# Substitutions in a nanobody against a bacterial S4 domain protein

The target is a bacterial RNA-binding S4 domain-containing protein.

Target sequence: MDEFTITGDYIELDKLLKAARLCGTGGEARIVISEGLVTVNGETELRLRRKVLPGMAVCYDGQTLTVR

Starting nanobody, numbered sequentially rather than by an antibody scheme: QVQLVESGGGLVQAGGSLRLSCAASGRTSSINSMGWFRQAQGKEREFVATINFILNKTYYTNSVKGRFTISRDDATNTVYLQMNSLKPEDTAIYYCAALQLRPGPDDDYYRREYYWGQGTQVTVSS

This is the structural model for those sequences.
């Protein structure tokens, strides 16, 4: 289980995938979100700029990040 | 419109292999990805595998990783699912799916449209 620390109140989902290096580019992040391959707290998330708050878990490609 | 035709299903003993095919025809130029879902009796349809045509990447549900391989013939818009080491729990109707992404009304999401094949039965006996 991996953790990702943010400094603000939230991080947008597409930016999180890039910042955590789960995706190599923002374009890749937007594609995989739009494909329905990403979940937030166990539910499929299709919004590119979904606000991800501390305590939320994001899963993609068999990897789970917990935001802190 | 996009039409999908599946083939390759059947009855096989546990440990055996099958290869599914799905050929896409019609207005195929905007297909973003193709893949496979399956539905066992009494259960909801579940994701199995997909190949993304833009990223050239493949994705699998955990229970099939290492046993199933999705591949694409670029020339023919045909996708294959090679299923090895089959188990009784893999028994299901397998549906080919194609996903088109179209611009939404804003920049926060894309409109998603699935096209589905007719399904092909895979039965794995013990």
């Amino acid at each position: 289980m991996d953790e990702f620390t943010i400094t603000g109140d939230y991080i947008e989902l597409d930016k999180l995938l890039k910042a955590a290096r789960l995706c190599g580019t923002g374009g890749e992040a937007r594609i995989v979100i739009s494909e329905g391959l990403v979940t937030v707290n166990g539910e499929t998330e299709l919004r590119l700029r979904r606000k991800v708050l501390p305590g939320m878990a994001v899963c993609y490609d068999g990897q789970t990040l917990t935001v802190r | 419109q996009v039409q999908l035709v599946e083939s390759g299903g059947g009855l096989v003993q546990a440990g055996g292999s099958l290869r599914l095919s799905c050929a896409a025809s019609g207005r195929t130029s905007s297909i973003n990805s193709m893949g496979w879902f399956r539905q066992a009796q009494g259960k909801e349809r579940e994701f199995v595998a997909t190949i993304n045509f833009i990223l050239n990447k493949t994705y699998y549900t955990n229970s099939v990783k290492g046993r199933f391989t999705i591949s694409r013939d670029d020339a023919t818009n045909t996708v294959y699912l090679q299923m090895n080491s089959l188990k009784p729990e893999d028994t299901a109707i397998y549906y080919c799916a194609a996903l088109q992404l179209r611009p939404g009304p804003d920049d926060d999401y894309y409109r998603r449209e699935y096209y589905w094949g007719q399904g092909t039965q895979v039965t794995v006996s013990s």

All structures and binding effects here are computed rather than measured, and may be mistaken.

1. What do Asp107Pro and Tyr109Val do in the binder's CDR3 loop? Predicted binding is improved, and this mutant becomes the incumbent, the design to build on and beat. Position 107 trades a salt bridge with target Arg49 for a light touch on Leu48. Val109 rests against target Arg47, where the tyrosine only grazed Leu46 and Leu48. That packing, or a loop stiffened by proline, may outweigh losing the bridge and a hydrogen bond from binder Asp108 to the target's Leu48 backbone.

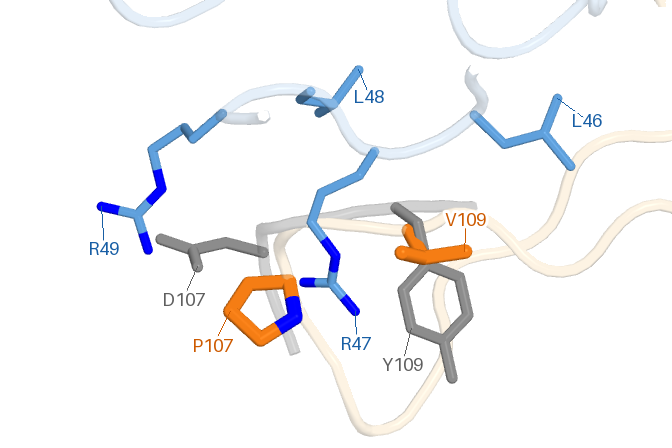
Asp107Pro and Tyr109Val, with old side chains in gray, new ones in orange and target Leu46, Arg47, Leu48 and Arg49 in blue. These views use one predicted model apiece and draw its polar contacts as dashes; the text goes by what most predictions agree on, which may be fewer bonds.

2. How does the incumbent respond to Asp108Leu with Val109Leu? The mutant ranks lower and is set aside. Leu108 keeps the main-chain hydrogen bond to target Leu48 but cannot form the aspartate's salt bridges with Arg47 and Arg49. Leu109 reaches target Leu46 as well as Arg47, so the likelier cause is the missing negative charge beside the arginines.

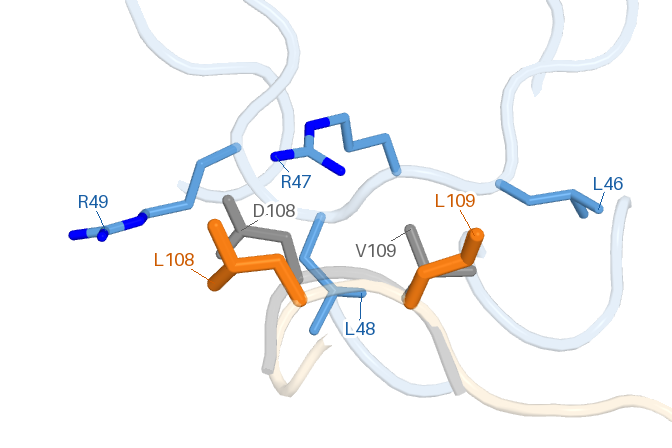
Asp108Leu and Val109Leu beside target Leu46, Arg47, Leu48 and Arg49.

3. What follows from Leu55Ile in CDR2 and Leu99Tyr in CDR3? Predicted affinity decreases sharply, and the incumbent stays. There, Leu55 lies against target Glu28 and Ile31, and Leu99 against target Glu35. The mutant cannot be placed reliably on the target, so its contacts are unknown. Altered branching at 55 or a bulky ring at 99 could each spoil the fit.

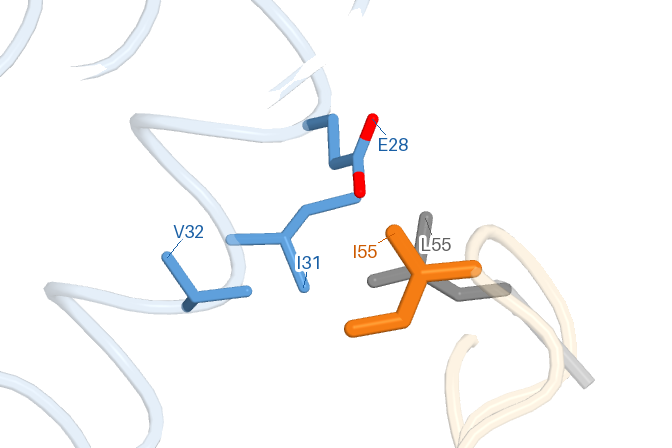
Leu55Ile near target Glu28, Ile31 and Val32.

4. Does Val109Tyr, restoring the starting residue, make a difference? Predicted binding is essentially unchanged, and valine stays. The tyrosine keeps valine's contact with target Arg47, hydrogen bonds to it and also reaches Leu46, to no clear benefit. This suggests that the first mutant's gain owed more to Pro107 than to Val109.

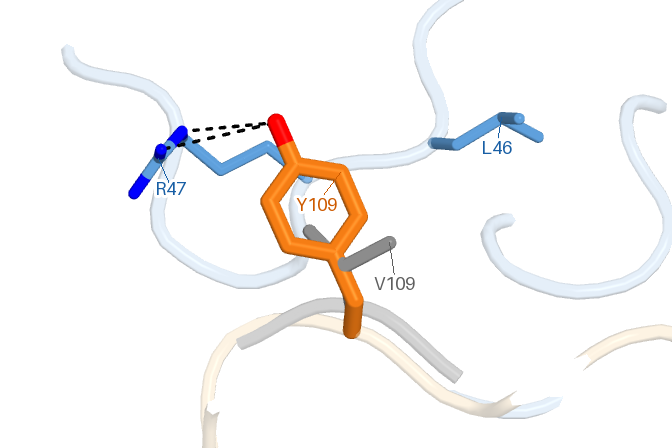
Val109Tyr beside target Leu46 and Arg47.

5. What about Gln100Lys and Arg111Asp, both in CDR3? The pair is expected to help, and both substitutions enter the incumbent. Neither position holds a lasting contact with the target, before or after, although binder Asp108 regains its hydrogen bond to the target's Leu48 backbone. The rearranged charges might influence the loop's shape, but direct contacts do not explain the gain.

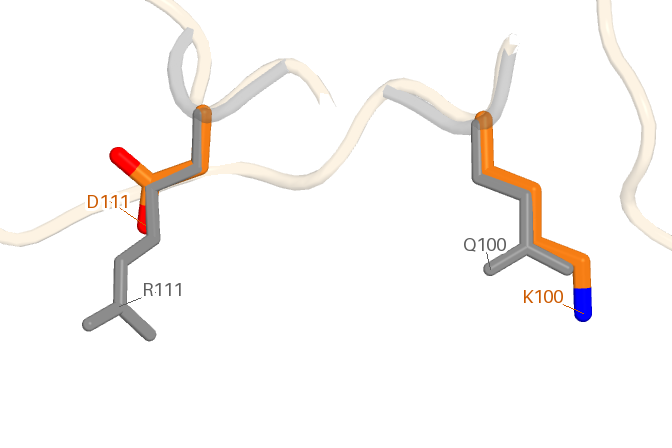
Gln100Lys and Arg111Asp, with no target residue near enough to be drawn.

6. How does Tyr59Leu fare alongside Tyr114His? This mutant is predicted to bind more weakly and is dropped. In CDR2, Tyr59 sits against target Leu37, Tyr60 and Asp61 and hydrogen bonds to Tyr60, whereas leucine loses touch with Tyr60 altogether. His114 gives up a faint contact with target Glu35, and binder Asp108 loses the bond it had just regained. Position 59 is the likelier cause, though it is not tested alone.

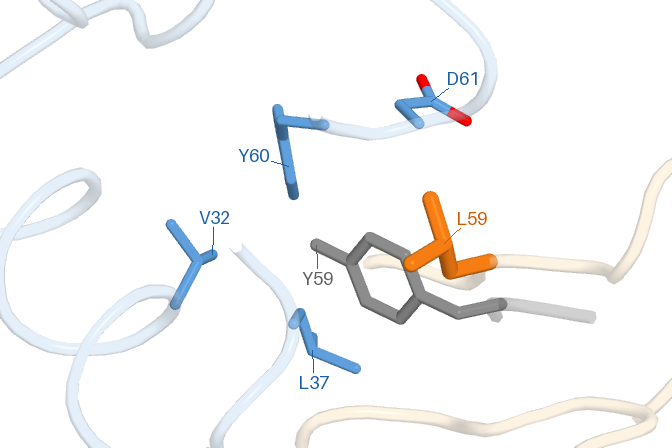
Tyr59Leu among target Val32, Leu37, Tyr60 and Asp61.

7. What does Gly104Ser do in the middle of CDR3? The mutant ranks about level with the incumbent, which keeps its glycine. Neither residue engages the target in any sustained way, so the loop appears to have room here for a small polar side chain.

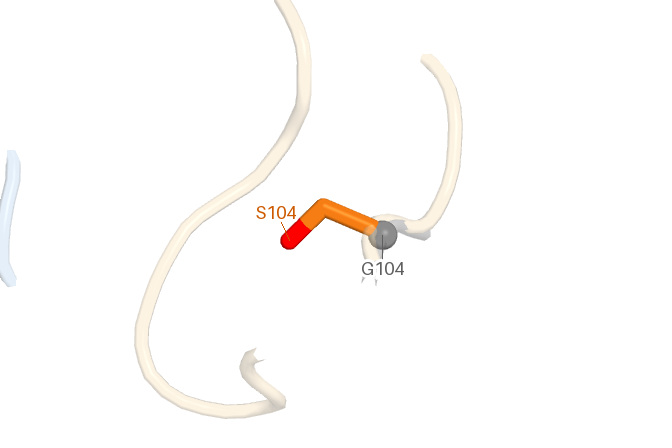
Gly104Ser, with no target residue close enough to show.

8. What happens with Tyr59Gly and Val109Ala? Predicted binding is greatly reduced, and neither is kept. Glycine removes the ring that met target Leu37, Tyr60 and Asp61, while alanine shortens the side chain that met target Arg47. No dependable bound arrangement emerges, plausibly because CDR2 and CDR3 lose packing at the same time.

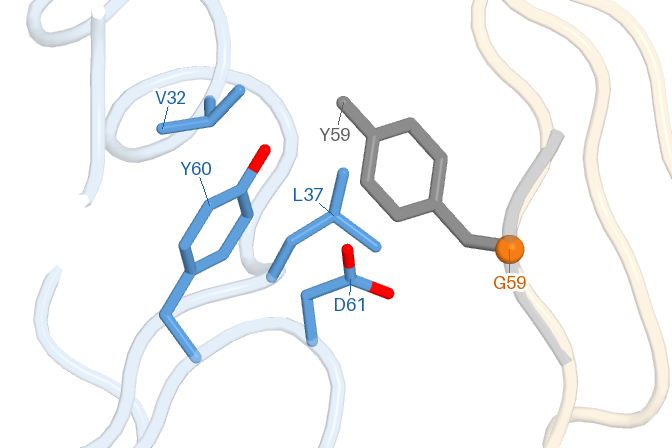
Tyr59Gly laid onto the incumbent's pose, near target Val32, Leu37, Tyr60 and Asp61.

9. How does Leu99Arg affect the design? Predicted affinity decreases steeply, so leucine stays. Leu99 lies against target Glu35, and arginine turns that contact into a salt bridge. The pairing looks attractive, but Glu35 already has several binder side chains around it. Fitting a long, charged group among them and stripping away its water may cost more than the bridge returns.

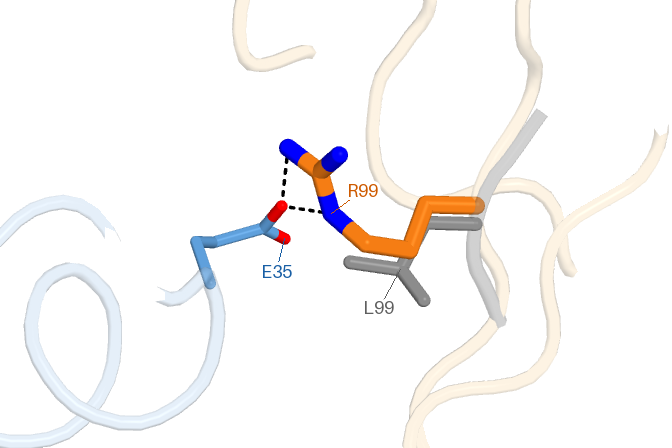
Leu99Arg beside target Glu35.

10. What is the effect of Leu101Ala? It is expected to hurt and is not adopted. The CDR3 leucine presses against Ser34 on the target's helix, which alanine scarcely reaches. Binder Arg112 also loses its hydrogen bond to the backbone of target Glu35, so the larger side chain may both cover the helix and steady its neighbors.

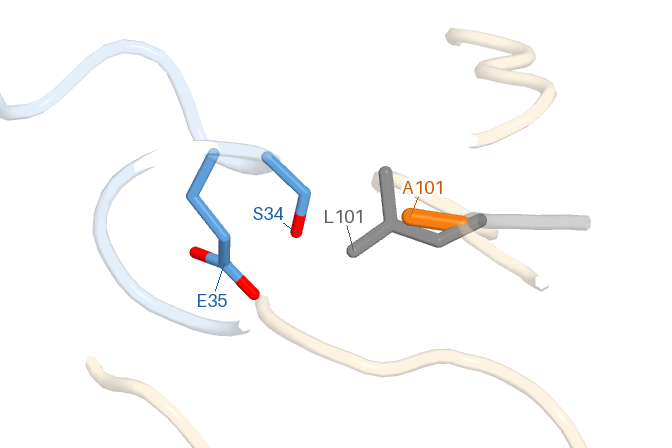
Leu101Ala near target Ser34 and Glu35.

11. Where do Tyr59Met and Tyr110Ile leave the binder? It ranks far lower, and both tyrosines stay. Met59 still meets target Leu37, Tyr60 and Asp61 but lacks the hydrogen bond to Tyr60. Ile110 preserves the contacts with target Ser34 and Leu48, and binder Arg112 even gains packing against target Ser34 and Glu35. The lost bond or the flat shape of the rings may matter, but the contacts hardly explain so large a fall.

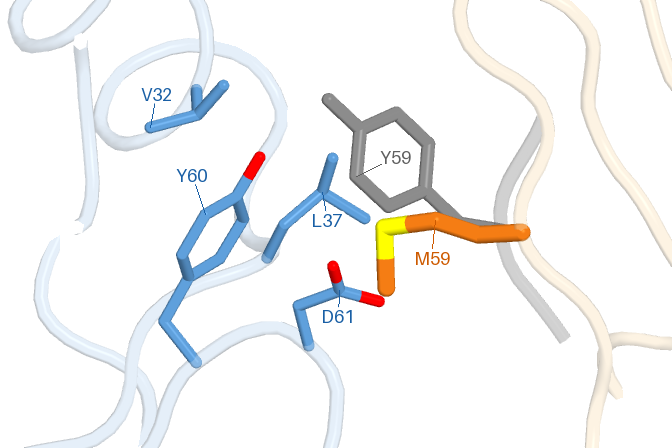
Tyr59Met among target Val32, Leu37, Tyr60 and Asp61.

12. What comes of Leu55Thr on its own? The mutant is predicted to bind much more weakly and is discarded. Leucine covers target Glu28 and Ile31, while the shorter, more polar threonine makes no persistent contact. Binder Lys57 settles against target Glu28, but binder Tyr59 loses its packing with target Asp61. Position 55 seems to need a nonpolar side chain long enough to reach the helix.

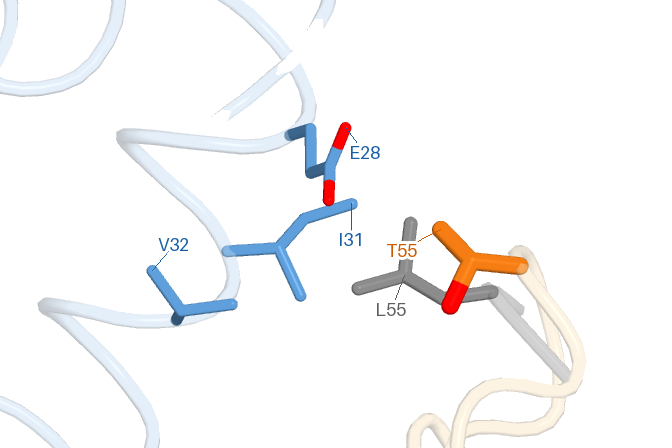
Leu55Thr near target Glu28, Ile31 and Val32.

13. What does Asn52Ile do in CDR2? Predicted affinity increases greatly, making this mutant the incumbent. Asparagine hydrogen bonds to target Glu35, whereas isoleucine nestles against both Ile31 and Glu35, and binder Ile54 gives up its own contact with Ile31. An exposed hydrogen bond competes with water, so covering Ile31 and the carbon stem of Glu35 is probably worth more.

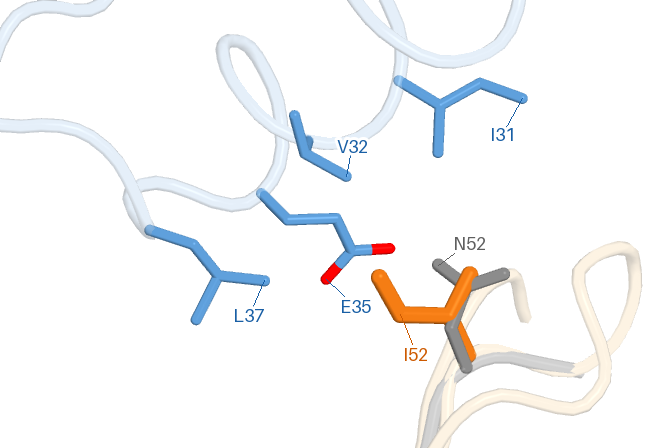
Asn52Ile among target Ile31, Val32, Glu35 and Leu37.

14. How do Ser33His and Tyr59Asn fare together? Predicted binding is severely reduced, and the incumbent stands. Its Ser33, in CDR1, hydrogen bonds to target Glu35, and its Tyr59 spans target Leu37, Tyr60 and Asp61. The mutant's placement is too uncertain to read contacts from. Histidine may be too large for the serine's place, asparagine too short for the tyrosine's, or both.

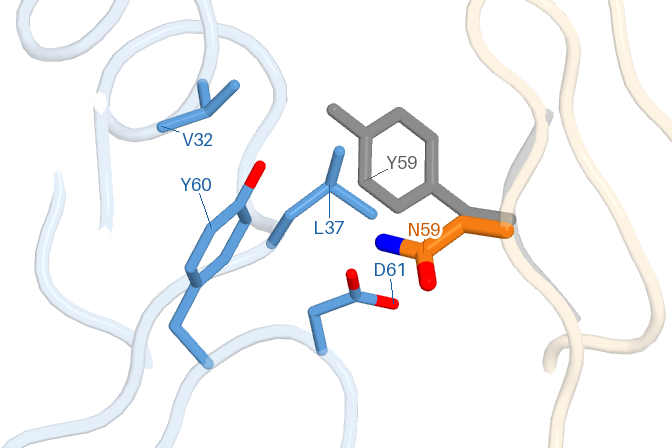
Tyr59Asn laid onto the incumbent's pose, near target Val32, Leu37, Tyr60 and Asp61.

15. What if Lys57His is combined with Val109Ala? The combination ranks lower and is left behind. Lys57 forms a salt bridge with target Glu28, which the shorter, mostly neutral histidine only brushes. Ala109 loses valine's contact with target Arg47 and just skims Leu46 and Leu48. Binder Arg112 also loses its bond to the target's Glu35 backbone. Either substitution could be responsible.

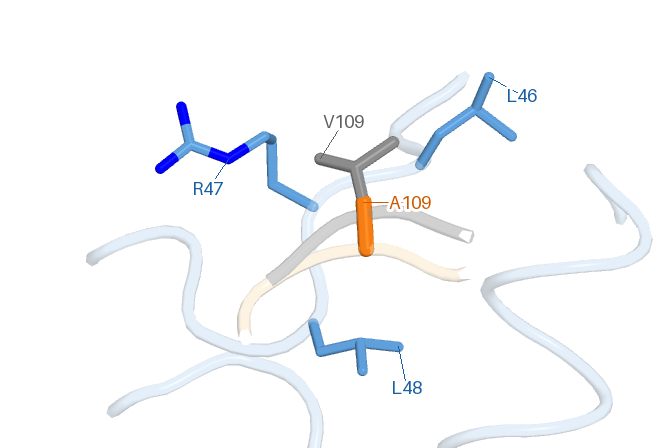
Val109Ala beside target Leu46, Arg47 and Leu48.

16. What results from Ser33Asn with Asp108Ser? The pair is expected to hurt badly and is not kept. In the incumbent, Ser33 bonds to target Glu35, while Asp108 forms a salt bridge with target Arg47 and hydrogen bonds to the backbone of Leu48 and Arg49. The mutant yields no trustworthy model of the complex. Disturbing polar anchors on both the target's helix and its loop may be the reason.

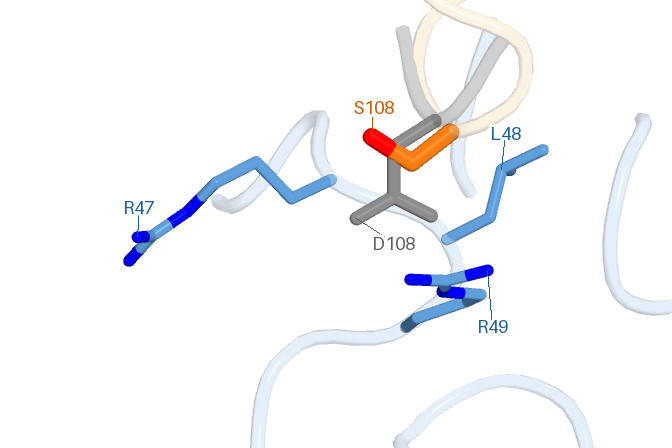
Asp108Ser near target Arg47, Leu48 and Arg49.

17. What happens when Ile52Asn and Val109Tyr bring back starting residues? Predicted affinity decreases by a wide margin, so the incumbent holds. Asn52 exchanges packing against target Ile31 and Glu35 for a hydrogen bond to Glu35, and Tyr109 adds contact with target Leu46 and a bond to Arg47. Binder Asn32 and Ile54 regain contacts, while binder Leu101, Asp106 and Asp108 lose some. Since Val109Tyr alone was neutral earlier, losing Ile52 is the probable cause.

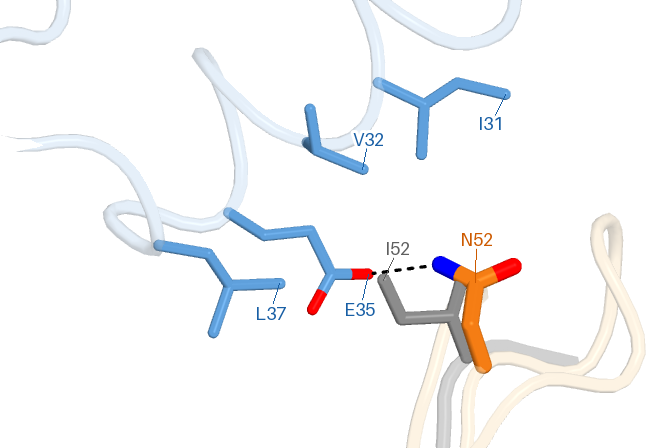
Ile52Asn among target Ile31, Val32, Glu35 and Leu37.

18. And if Val109Tyr is paired with Asp111Arg? Predicted binding is about the same, and neither is adopted. Tyr109 again reaches target Leu46 and bonds to Arg47, position 111 stays out of steady contact, and binder Asp108 loses its bond to the target's Arg49 backbone. Asp111 thus looks dispensable, which hints that Lys100 mattered more in the fifth mutant, although it is never tested alone.

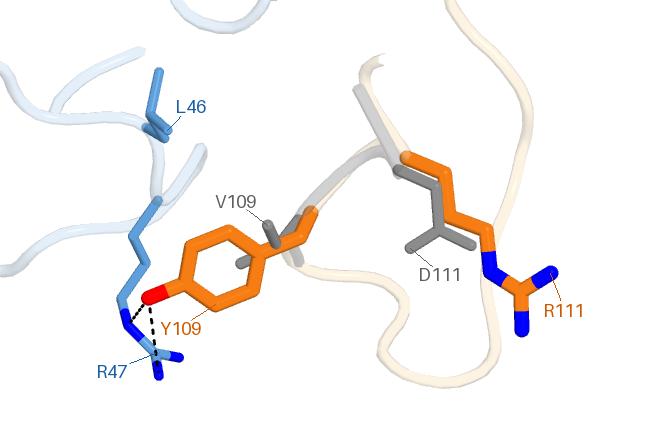
Val109Tyr and Asp111Arg, shown with target Leu46 and Arg47.

19. How do Thr50Ser and Lys57Leu play out in CDR2? The mutant is predicted to bind more weakly and is passed over. Threonine and serine at 50 both merely graze target Leu37, while Leu57 replaces the salt bridge to target Glu28 with a glancing contact. The lost charge is the likelier cause, in line with the Lys57His mutant, though each carries another substitution.

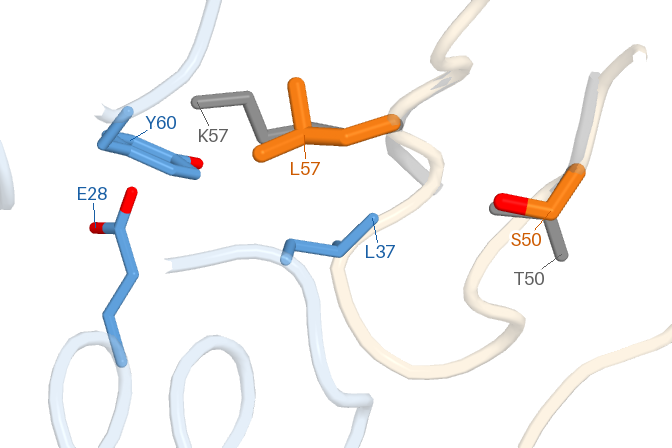
Thr50Ser and Lys57Leu near target Glu28, Leu37 and Tyr60.

The best design overall is the thirteenth mutant, which carries Asn52Ile, Gln100Lys, Asp107Pro, Tyr109Val and Arg111Asp. It is predicted to bind far more tightly than the starting nanobody, and its interface is modelled with confidence.

Final sequence: QVQLVESGGGLVQAGGSLRLSCAASGRTSSINSMGWFRQAQGKEREFVATIIFILNKTYYTNSVKGRFTISRDDATNTVYLQMNSLKPEDTAIYYCAALKLRPGPDPDVYDREYYWGQGTQVTVSS

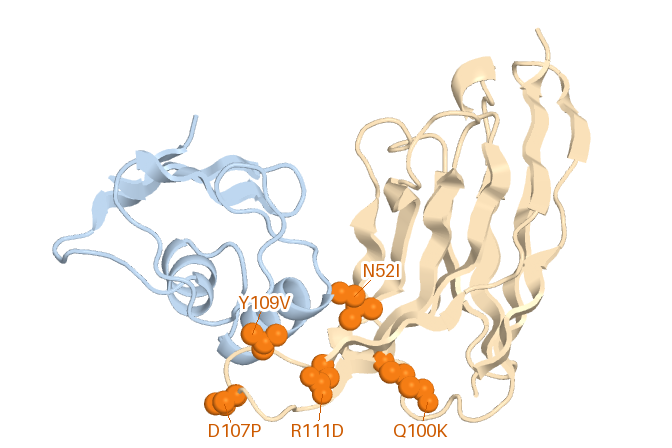
The whole final complex, with the target in pale blue, the binder in pale orange and side chains that differ from the start as orange spheres.

So what does this target want from a binder? Along the target's helix, from Glu28 to Glu35, the predictions favor nonpolar cover from binder Ile52, Leu55, Leu99 and Leu101, each supported by a single substitution. They disfavor shorter or more polar replacements there, even those offering Glu35 a hydrogen bond or salt bridge.

On the less direct evidence of paired substitutions, the predictions favor binder Lys57 opposite target Glu28, a small Ser33 bonded to target Glu35, and Tyr59 with its ring and hydrogen bond at target Tyr60. At the target's loop from Leu46 to Arg49, they favor an acidic Asp108 in the binder, with binder Asp106, Tyr110 and Arg112 completing the modelled interface. Binder position 109 accepts valine or tyrosine, and proline appears to suit 107. The changes to avoid, as far as the predictions go, are thinning the nonpolar cover, replacing Tyr59, enlarging Ser33 and removing the charge at 57 or 108.